# Editing a minibinder against a CBS domain protein

The target is a CBS domain protein from Rhodospirillales.

Target sequence: MRVAEIMTRDVHFLSPDASVQQAARLMAELDVGALPVGEAADLRGILTDRDVLIRVVAQGRDPATTPVAAVMSSDVLTCTGEEPVEAVLLRMESRQVRRVPVLEEGRVVGMLGARAILAVAGKAAADDGGPGGRGPLR

Starting binder: MKKMKIKNKEDWEFLKTTAKIMEDNGGDLAEVFVYLEPEDRRRLAKDLGIDEEDLRKIEEIVEEREKR

Predicted complex (target, then binder):
Amino acid sequence: MRVAEIMTRDVHFLSPDASVQQAARLMAELDVGALPVGEAADLRGILTDRDVLIRVVAQGRDPATTPVAAVMSSDVLTCTGEEPVEAVLLRMESRQVRRVPVLEEGRVVGMLGARAILAVAGKAAADDGGPGGRGPLR
Amino acid sequence: MKKMKIKNKEDWEFLKTTAKIMEDNGGDLAEVFVYLEPEDRRRLAKDLGIDEEDLRKIEEIVEEREKR
């Protein structure tokens, strides 16, 4: 299975100048735990829910006045759509990251998350389609 | 470990938002609860719909981590 087959293609970016409060609101609205920072052609970093907890909340910083650039991770693990998902998962585990931007020709075209990988790995167990398997009802 | 100072309603709401994002995206709530005083843990658990049995399990994980 290739990354392009399971990646999320609707990628939203944070401005480096956005507040952490704005970033967390967008994460909640989109139901994601990480957002890339910058633009599709200019990836500057990634901000995760864990970064927000550790670098903002636990430090007593004001999320309304703390810019994303001040607390984002700028050393971003990336991958391509052609890569096998298993190879990327090994790198994600090694780097202890749960979200990876997917690049094609220097542009971000998707996001690969641990949740999407786990959904694929568990799909056979969930395929029975019974009342307990009504995923979209919740 | 240094505990969070939650000074007002806005700080509390942001903590809840962060914890909810983490919970919904496969995060470990023990990473949140380790920063809270006991009364704040109970308050957050109530707000997130975490019952007392599950809170006790989270607190056991936190206690184990604090032994370091």

Every structure and every change in binding described here is a computed prediction, not a measurement.

## The binder's first two helices

Q: Suppose the starting binder acquires T17S, D24E and V32S. Its Thr17 has no steady target contact, Asp24 sits near target Asp31 and makes a backbone hydrogen bond to target Arg115, and Val32 rests on target Leu53. Which way would predicted binding move?

A: Sharply downward, with no reliable bound pose. Serine may be too polar for Leu53, though the edits cannot be separated.

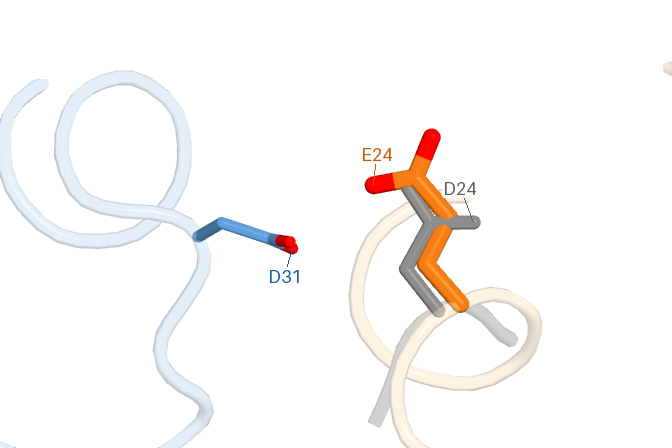
D24E overlaid on the starting pose near target Asp31, with the old side chain gray, the new one orange and the target blue. These views use one predicted model apiece and draw its polar contacts as dashes; the discussion ignores those that don't recur across predictions.

Q: Assume L15R, E31D and V32M are introduced. Binder Leu15 touches target Val57, Glu31 forms a salt bridge with target Arg50, and Val32 meets target Leu53. Is binding predicted to drop?

A: Yes, steeply, and the binder's placement becomes uncertain. Arginine brings charge to a hydrophobic contact, aspartate shortens the salt bridge's reach, and methionine needs more room. Any could contribute.

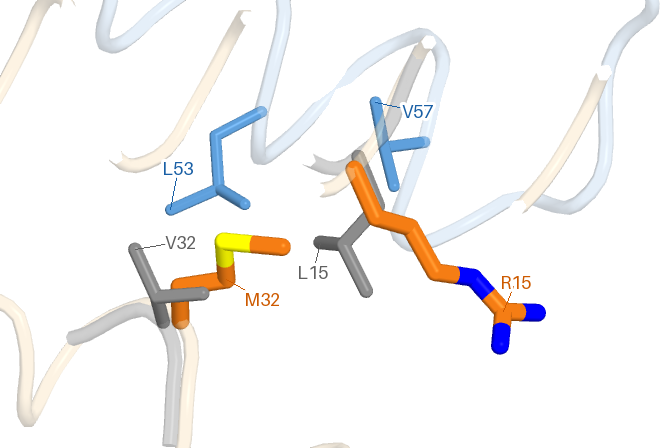
L15R and V32M overlaid on the starting pose beside target Leu53 and Val57.

Q: Binder Phe14 nestles among target Val20, Ala24, Val52, Val57 and Pro63, while Met22 lies against target Asp49 and Leu53. Is the F14E, M22E variant expected to hold on as well as before?

A: No, it is predicted to hold far less well, with no dependable pose. Burying carboxylates against mostly hydrophobic surface is probably costly.

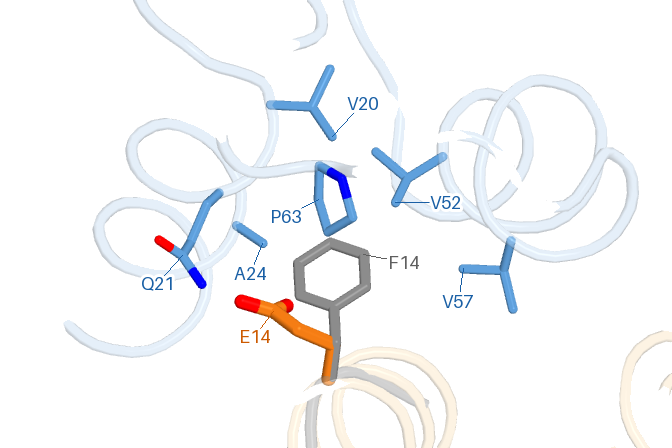
F14E overlaid on the starting pose among target Val20, Ala24, Val52, Val57 and Pro63.

## The target loop around Gly33

Q: Binder Asn25 sits against target Val32 and Gly33 and hydrogen-bonds to the Gly33 backbone. Can I make N25V without losing predicted binding?

A: No, predicted binding falls a long way, and no clear pose emerges. Valine's side chain cannot hydrogen-bond, so this lone edit suggests that the polar link to the loop matters.

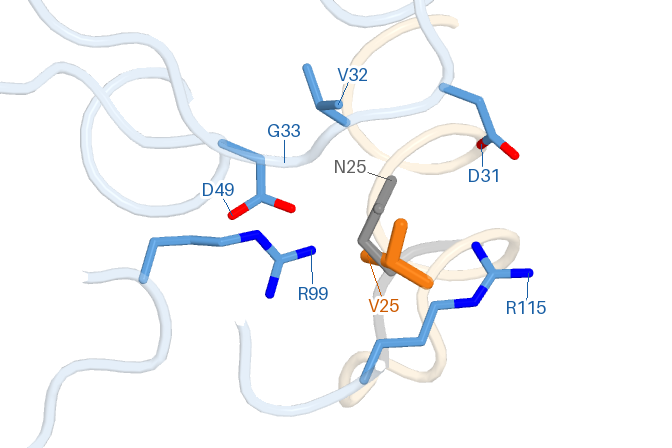
N25V overlaid on the starting pose near target Asp31, Val32 and Gly33.

Q: The next variant pairs L15M, where binder Leu15 touches target Val57, with N25V, where Asn25 bonds to target Gly33. Is that positive, negative or null for predicted affinity?

A: Strongly negative, without a trustworthy pose. N25V alone does similar harm, so this says little about Met15.

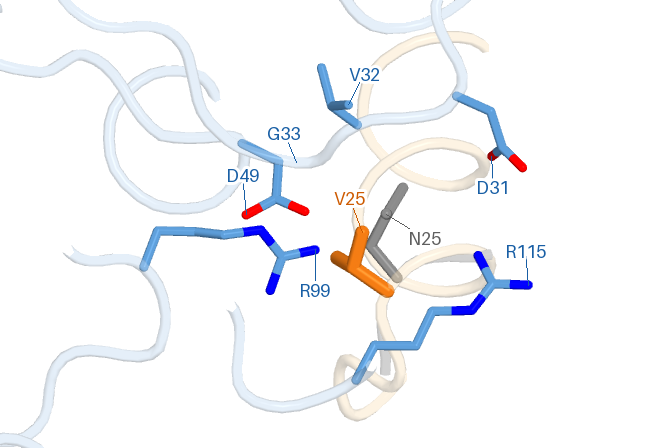
N25V from the paired variant, overlaid on the starting pose near target Val32, Gly33 and Arg115.

Q: Suppose the binder acquires D24N. Its Asp24 lies close to the like charge of target Asp31 and bonds through its backbone to target Arg115. Where would modelled binding go?

A: Upward, most likely, and this variant becomes the current lead. Asn24 only grazes those two target residues. Asparagine keeps roughly the same shape without the charge, so the gain probably comes from relieving repulsion.

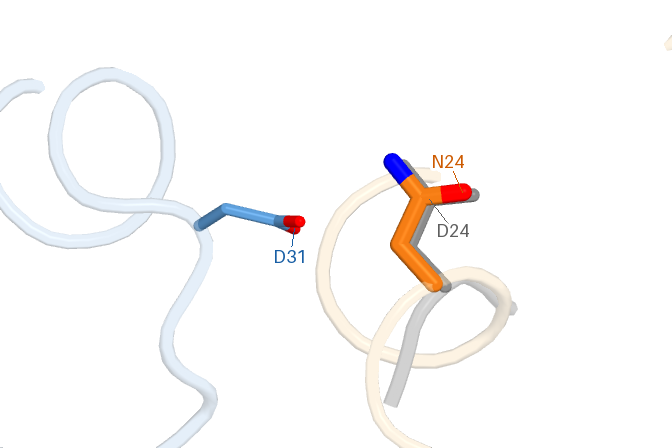
D24N beside target Asp31.

## The target helix around Leu53

Q: Assume the current lead takes M22I, E23D and Y35D. Its Met22 contacts target Asp49 and Leu53, Glu23 has no steady target partner, and Tyr35 leans on target Ala58. Is binding predicted to drop?

A: Yes, heavily, leaving no reliable pose. Branched isoleucine may fit poorly, or aspartate may fail to replace the aromatic ring's packing.

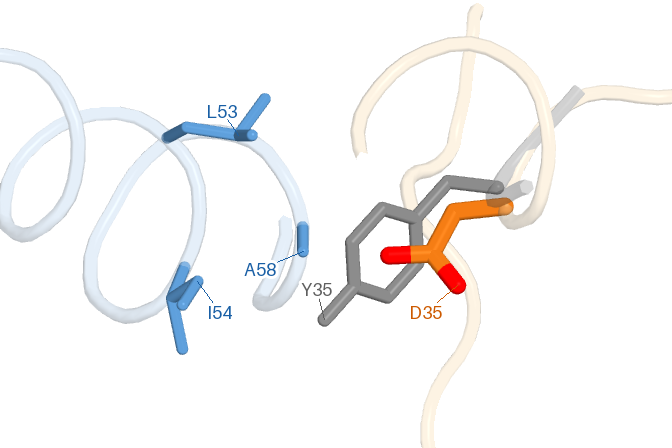
Y35D overlaid on the lead's pose near target Leu53, Ile54 and Ala58.

Q: Binder Thr18 fits against target Val52 and Leu53. Is the T18A variant expected to hold on as well as the current lead?

A: No, its predicted hold is much weaker and its position uncertain. Alanine is probably too small to fill the space.

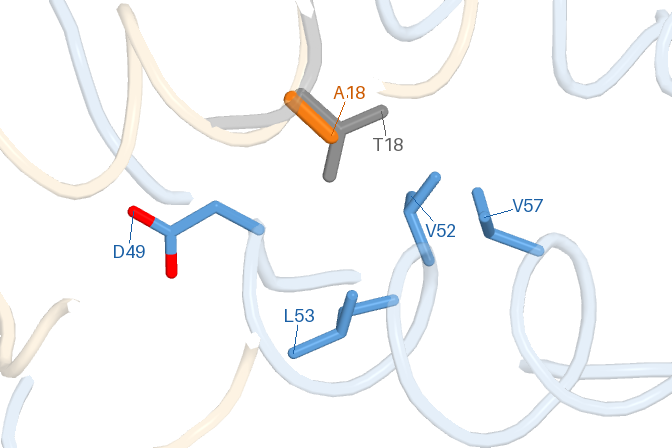
T18A overlaid on the lead's pose beside target Val52 and Leu53.

Q: Binder Phe14 contacts target Ala24, Val52, Val57 and Pro63, Asn24 brushes target Asp31 and Arg115, and Glu31 pairs with target Arg50. Can I make F14M, N24E and E31D without losing predicted binding?

A: No, a large loss is predicted, with no convincing pose. Removing the ring, restoring a negative charge and shortening the salt-bridging side chain are all plausible causes.

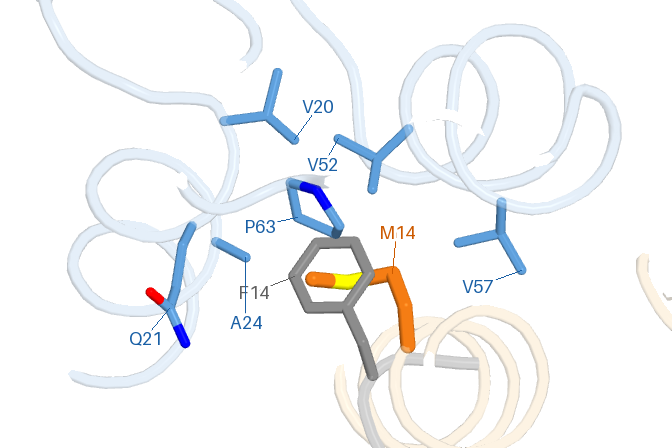
F14M among target Val20, Ala24, Val52, Val57 and Pro63.

## The binder's loops and neighbouring helices

Q: Binder Met4, in a loop, rests on target Val57 and Ala58. Binder Glu23 and Arg56 make no steady target contact. Are M4I, E23K and R56E together positive, negative or null for predicted affinity?

A: Strongly positive, and all three join D24N in the current lead. Ile4 keeps the same partners. Elsewhere, binder Asn25 gains a hydrogen bond to target Asp31, and its backbone bond moves from target Arg99 to Arg98. Isoleucine may pack more snugly, or the charge swaps may act indirectly, but the contacts do not reveal which edit helps.

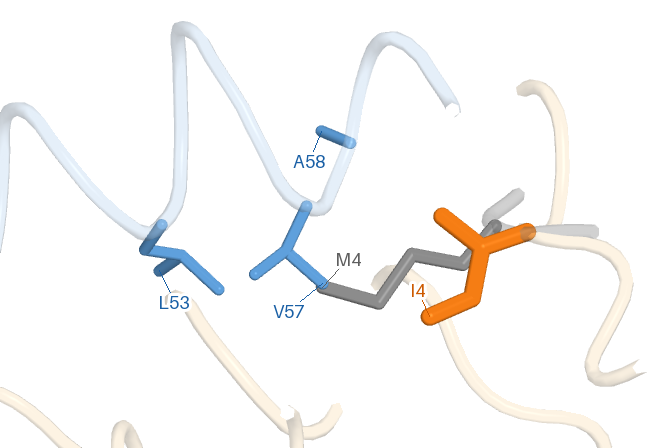
M4I beside target Leu53, Val57 and Ala58.

Q: Suppose the current lead acquires N25L and E31L. Its Asn25 hydrogen-bonds to target Asp31, Gly33 and Arg98, and its Glu31 pairs with target Arg50. Which way would predicted binding move?

A: Far downward, with no dependable pose. Leucine's side chain offers neither hydrogen bonds nor charge, so two polar anchors probably go at once.

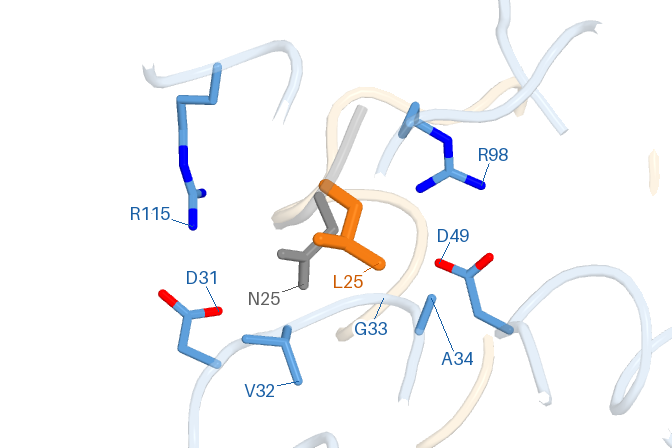
N25L overlaid on the lead's pose near target Asp31, Gly33 and Arg98.

Q: Assume I4Y, N24D and D28F are introduced. Binder Ile4 touches target Val57 and Ala58, Asn24 bonds through its backbone to target Arg115, and Asp28 has no steady target contact. Is binding predicted to drop?

A: Yes, sharply, and the pose is unresolved. N24D undoes an earlier gain, and either new aromatic ring might also be hard to accommodate.

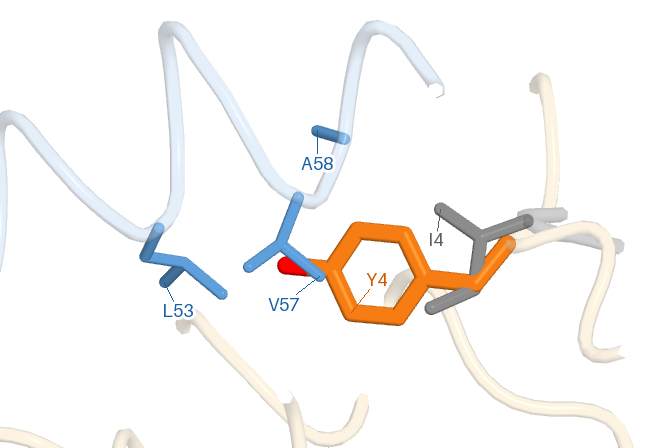
I4Y overlaid on the lead's pose beside target Leu53, Val57 and Ala58.

## Along the binder's first helix

Q: Binder Ile21 lies against target Ala24, Met27, Ala28 and Asp49, while binder Val32 meets target Leu53. Is the I21A, V32D variant expected to hold on as well as before?

A: No, its modelled hold is far weaker, without a clear pose. Alanine may leave a cavity, while aspartate puts charge against a hydrophobic side chain.

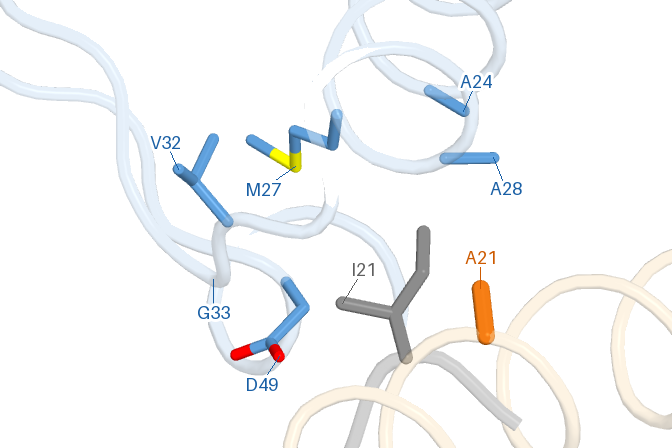
I21A near target Ala24, Met27, Ala28 and Asp49.

Q: Binder Thr17 only grazes target Ala24, and Gly26 brushes target Arg98 and Leu137. Can I make T17K and G26F without losing predicted binding?

A: No, predicted binding drops steeply, and no reliable pose remains. Such light contacts do not explain the loss. Lysine might repel nearby target Arg25, or the binder's loop may need glycine's flexibility.

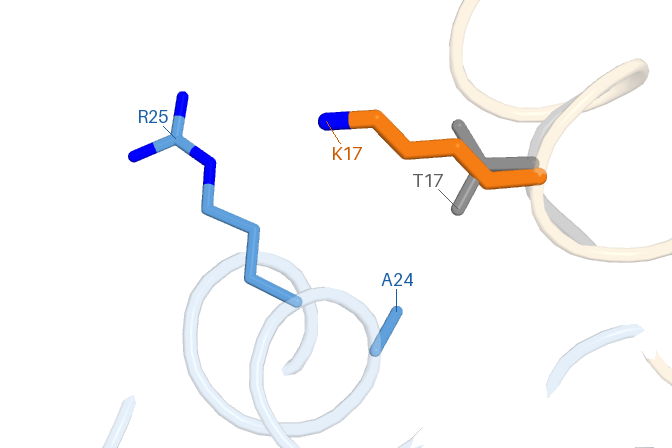
T17K overlaid on the lead's pose beside target Ala24 and Arg25.

Q: Binder Phe14 sits among target Val20, Ala24, Val52, Val57 and Pro63. Is F14L positive, negative or null for predicted affinity?

A: Strongly negative, with the binder's placement uncertain. Leucine is hydrophobic too, so this patch seems to need the ring's size and flat shape. That also fits the variants carrying glutamate or methionine here.

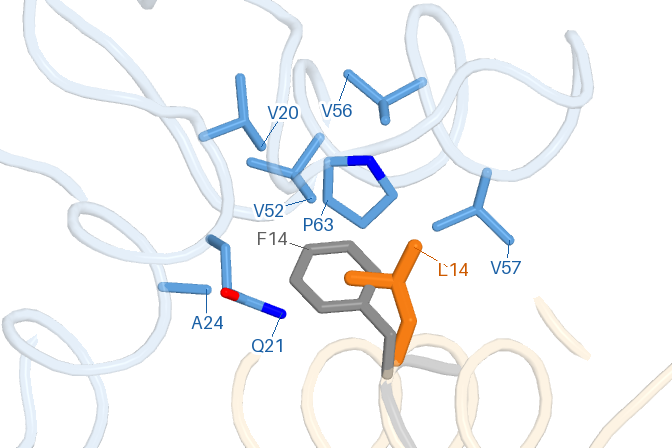
F14L overlaid on the lead's pose among target Val20, Ala24, Val52, Val57 and Pro63.

Q: Suppose the current lead acquires T18V and V34G. Its Thr18 contacts target Val52 and Leu53, while its Val34 has no steady target partner. Where would predicted binding go?

A: Upward, most likely, and both edits are kept. Val18 rests against target Leu53, which binder Glu31 now touches too. Unlike alanine, valine keeps threonine's branched shape, and its methyl may suit this surface better than a hydroxyl. V34G could also contribute.

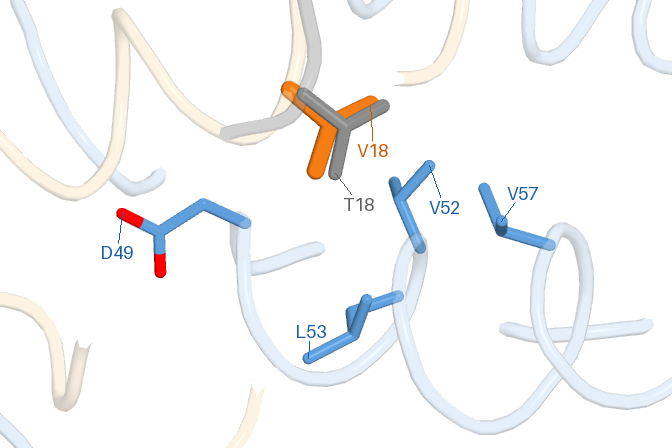
T18V near target Asp49, Val52, Leu53 and Val57.

## What this target wants from a binder

The best design carries M4I, T18V, E23K, D24N, V34G and R56E. Its interface is modelled with confidence, and it is predicted to bind far better than the starting binder.

Final binder: MKKIKIKNKEDWEFLKTVAKIMKNNGGDLAEVFGYLEPEDRRRLAKDLGIDEEDLEKIEEIVEEREKR

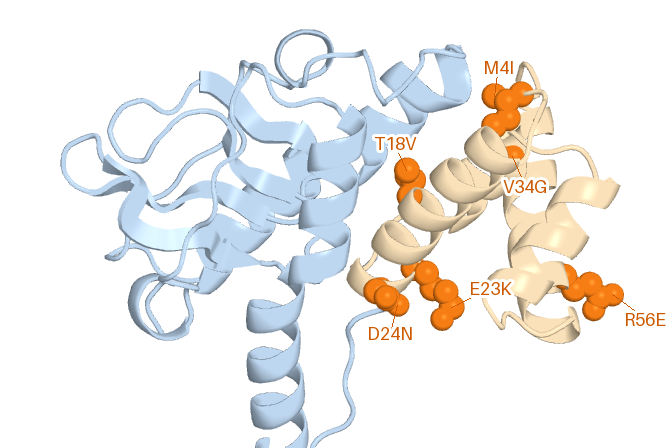
The final complex, with the target pale blue, the binder pale orange and side chains that differ from the start as orange spheres.

The predictions favor a well-filled hydrophobic face. Binder Phe14 supplies an aromatic ring beside target Val52, Val57 and Pro63, and Ile21 covers target Ala24, Met27 and Ala28. Binder Val18, Met22, Val32 and Tyr35 surround target Leu53, while Ile4 meets target Val57 and Ala58. Single edits support the need for bulk at positions 14 and 18; evidence for the others comes from combined edits.

They also favor specific polar partners: asparagine at binder position 25 to hydrogen-bond with the target's Gly33 loop, neutral asparagine at 24 beside target Asp31 and, less certainly, glutamate at 31 to reach target Arg50. They argue against shrinking or charging the hydrophobic contacts, placing an acid at position 24, and replacing Asn25 with a hydrophobic residue.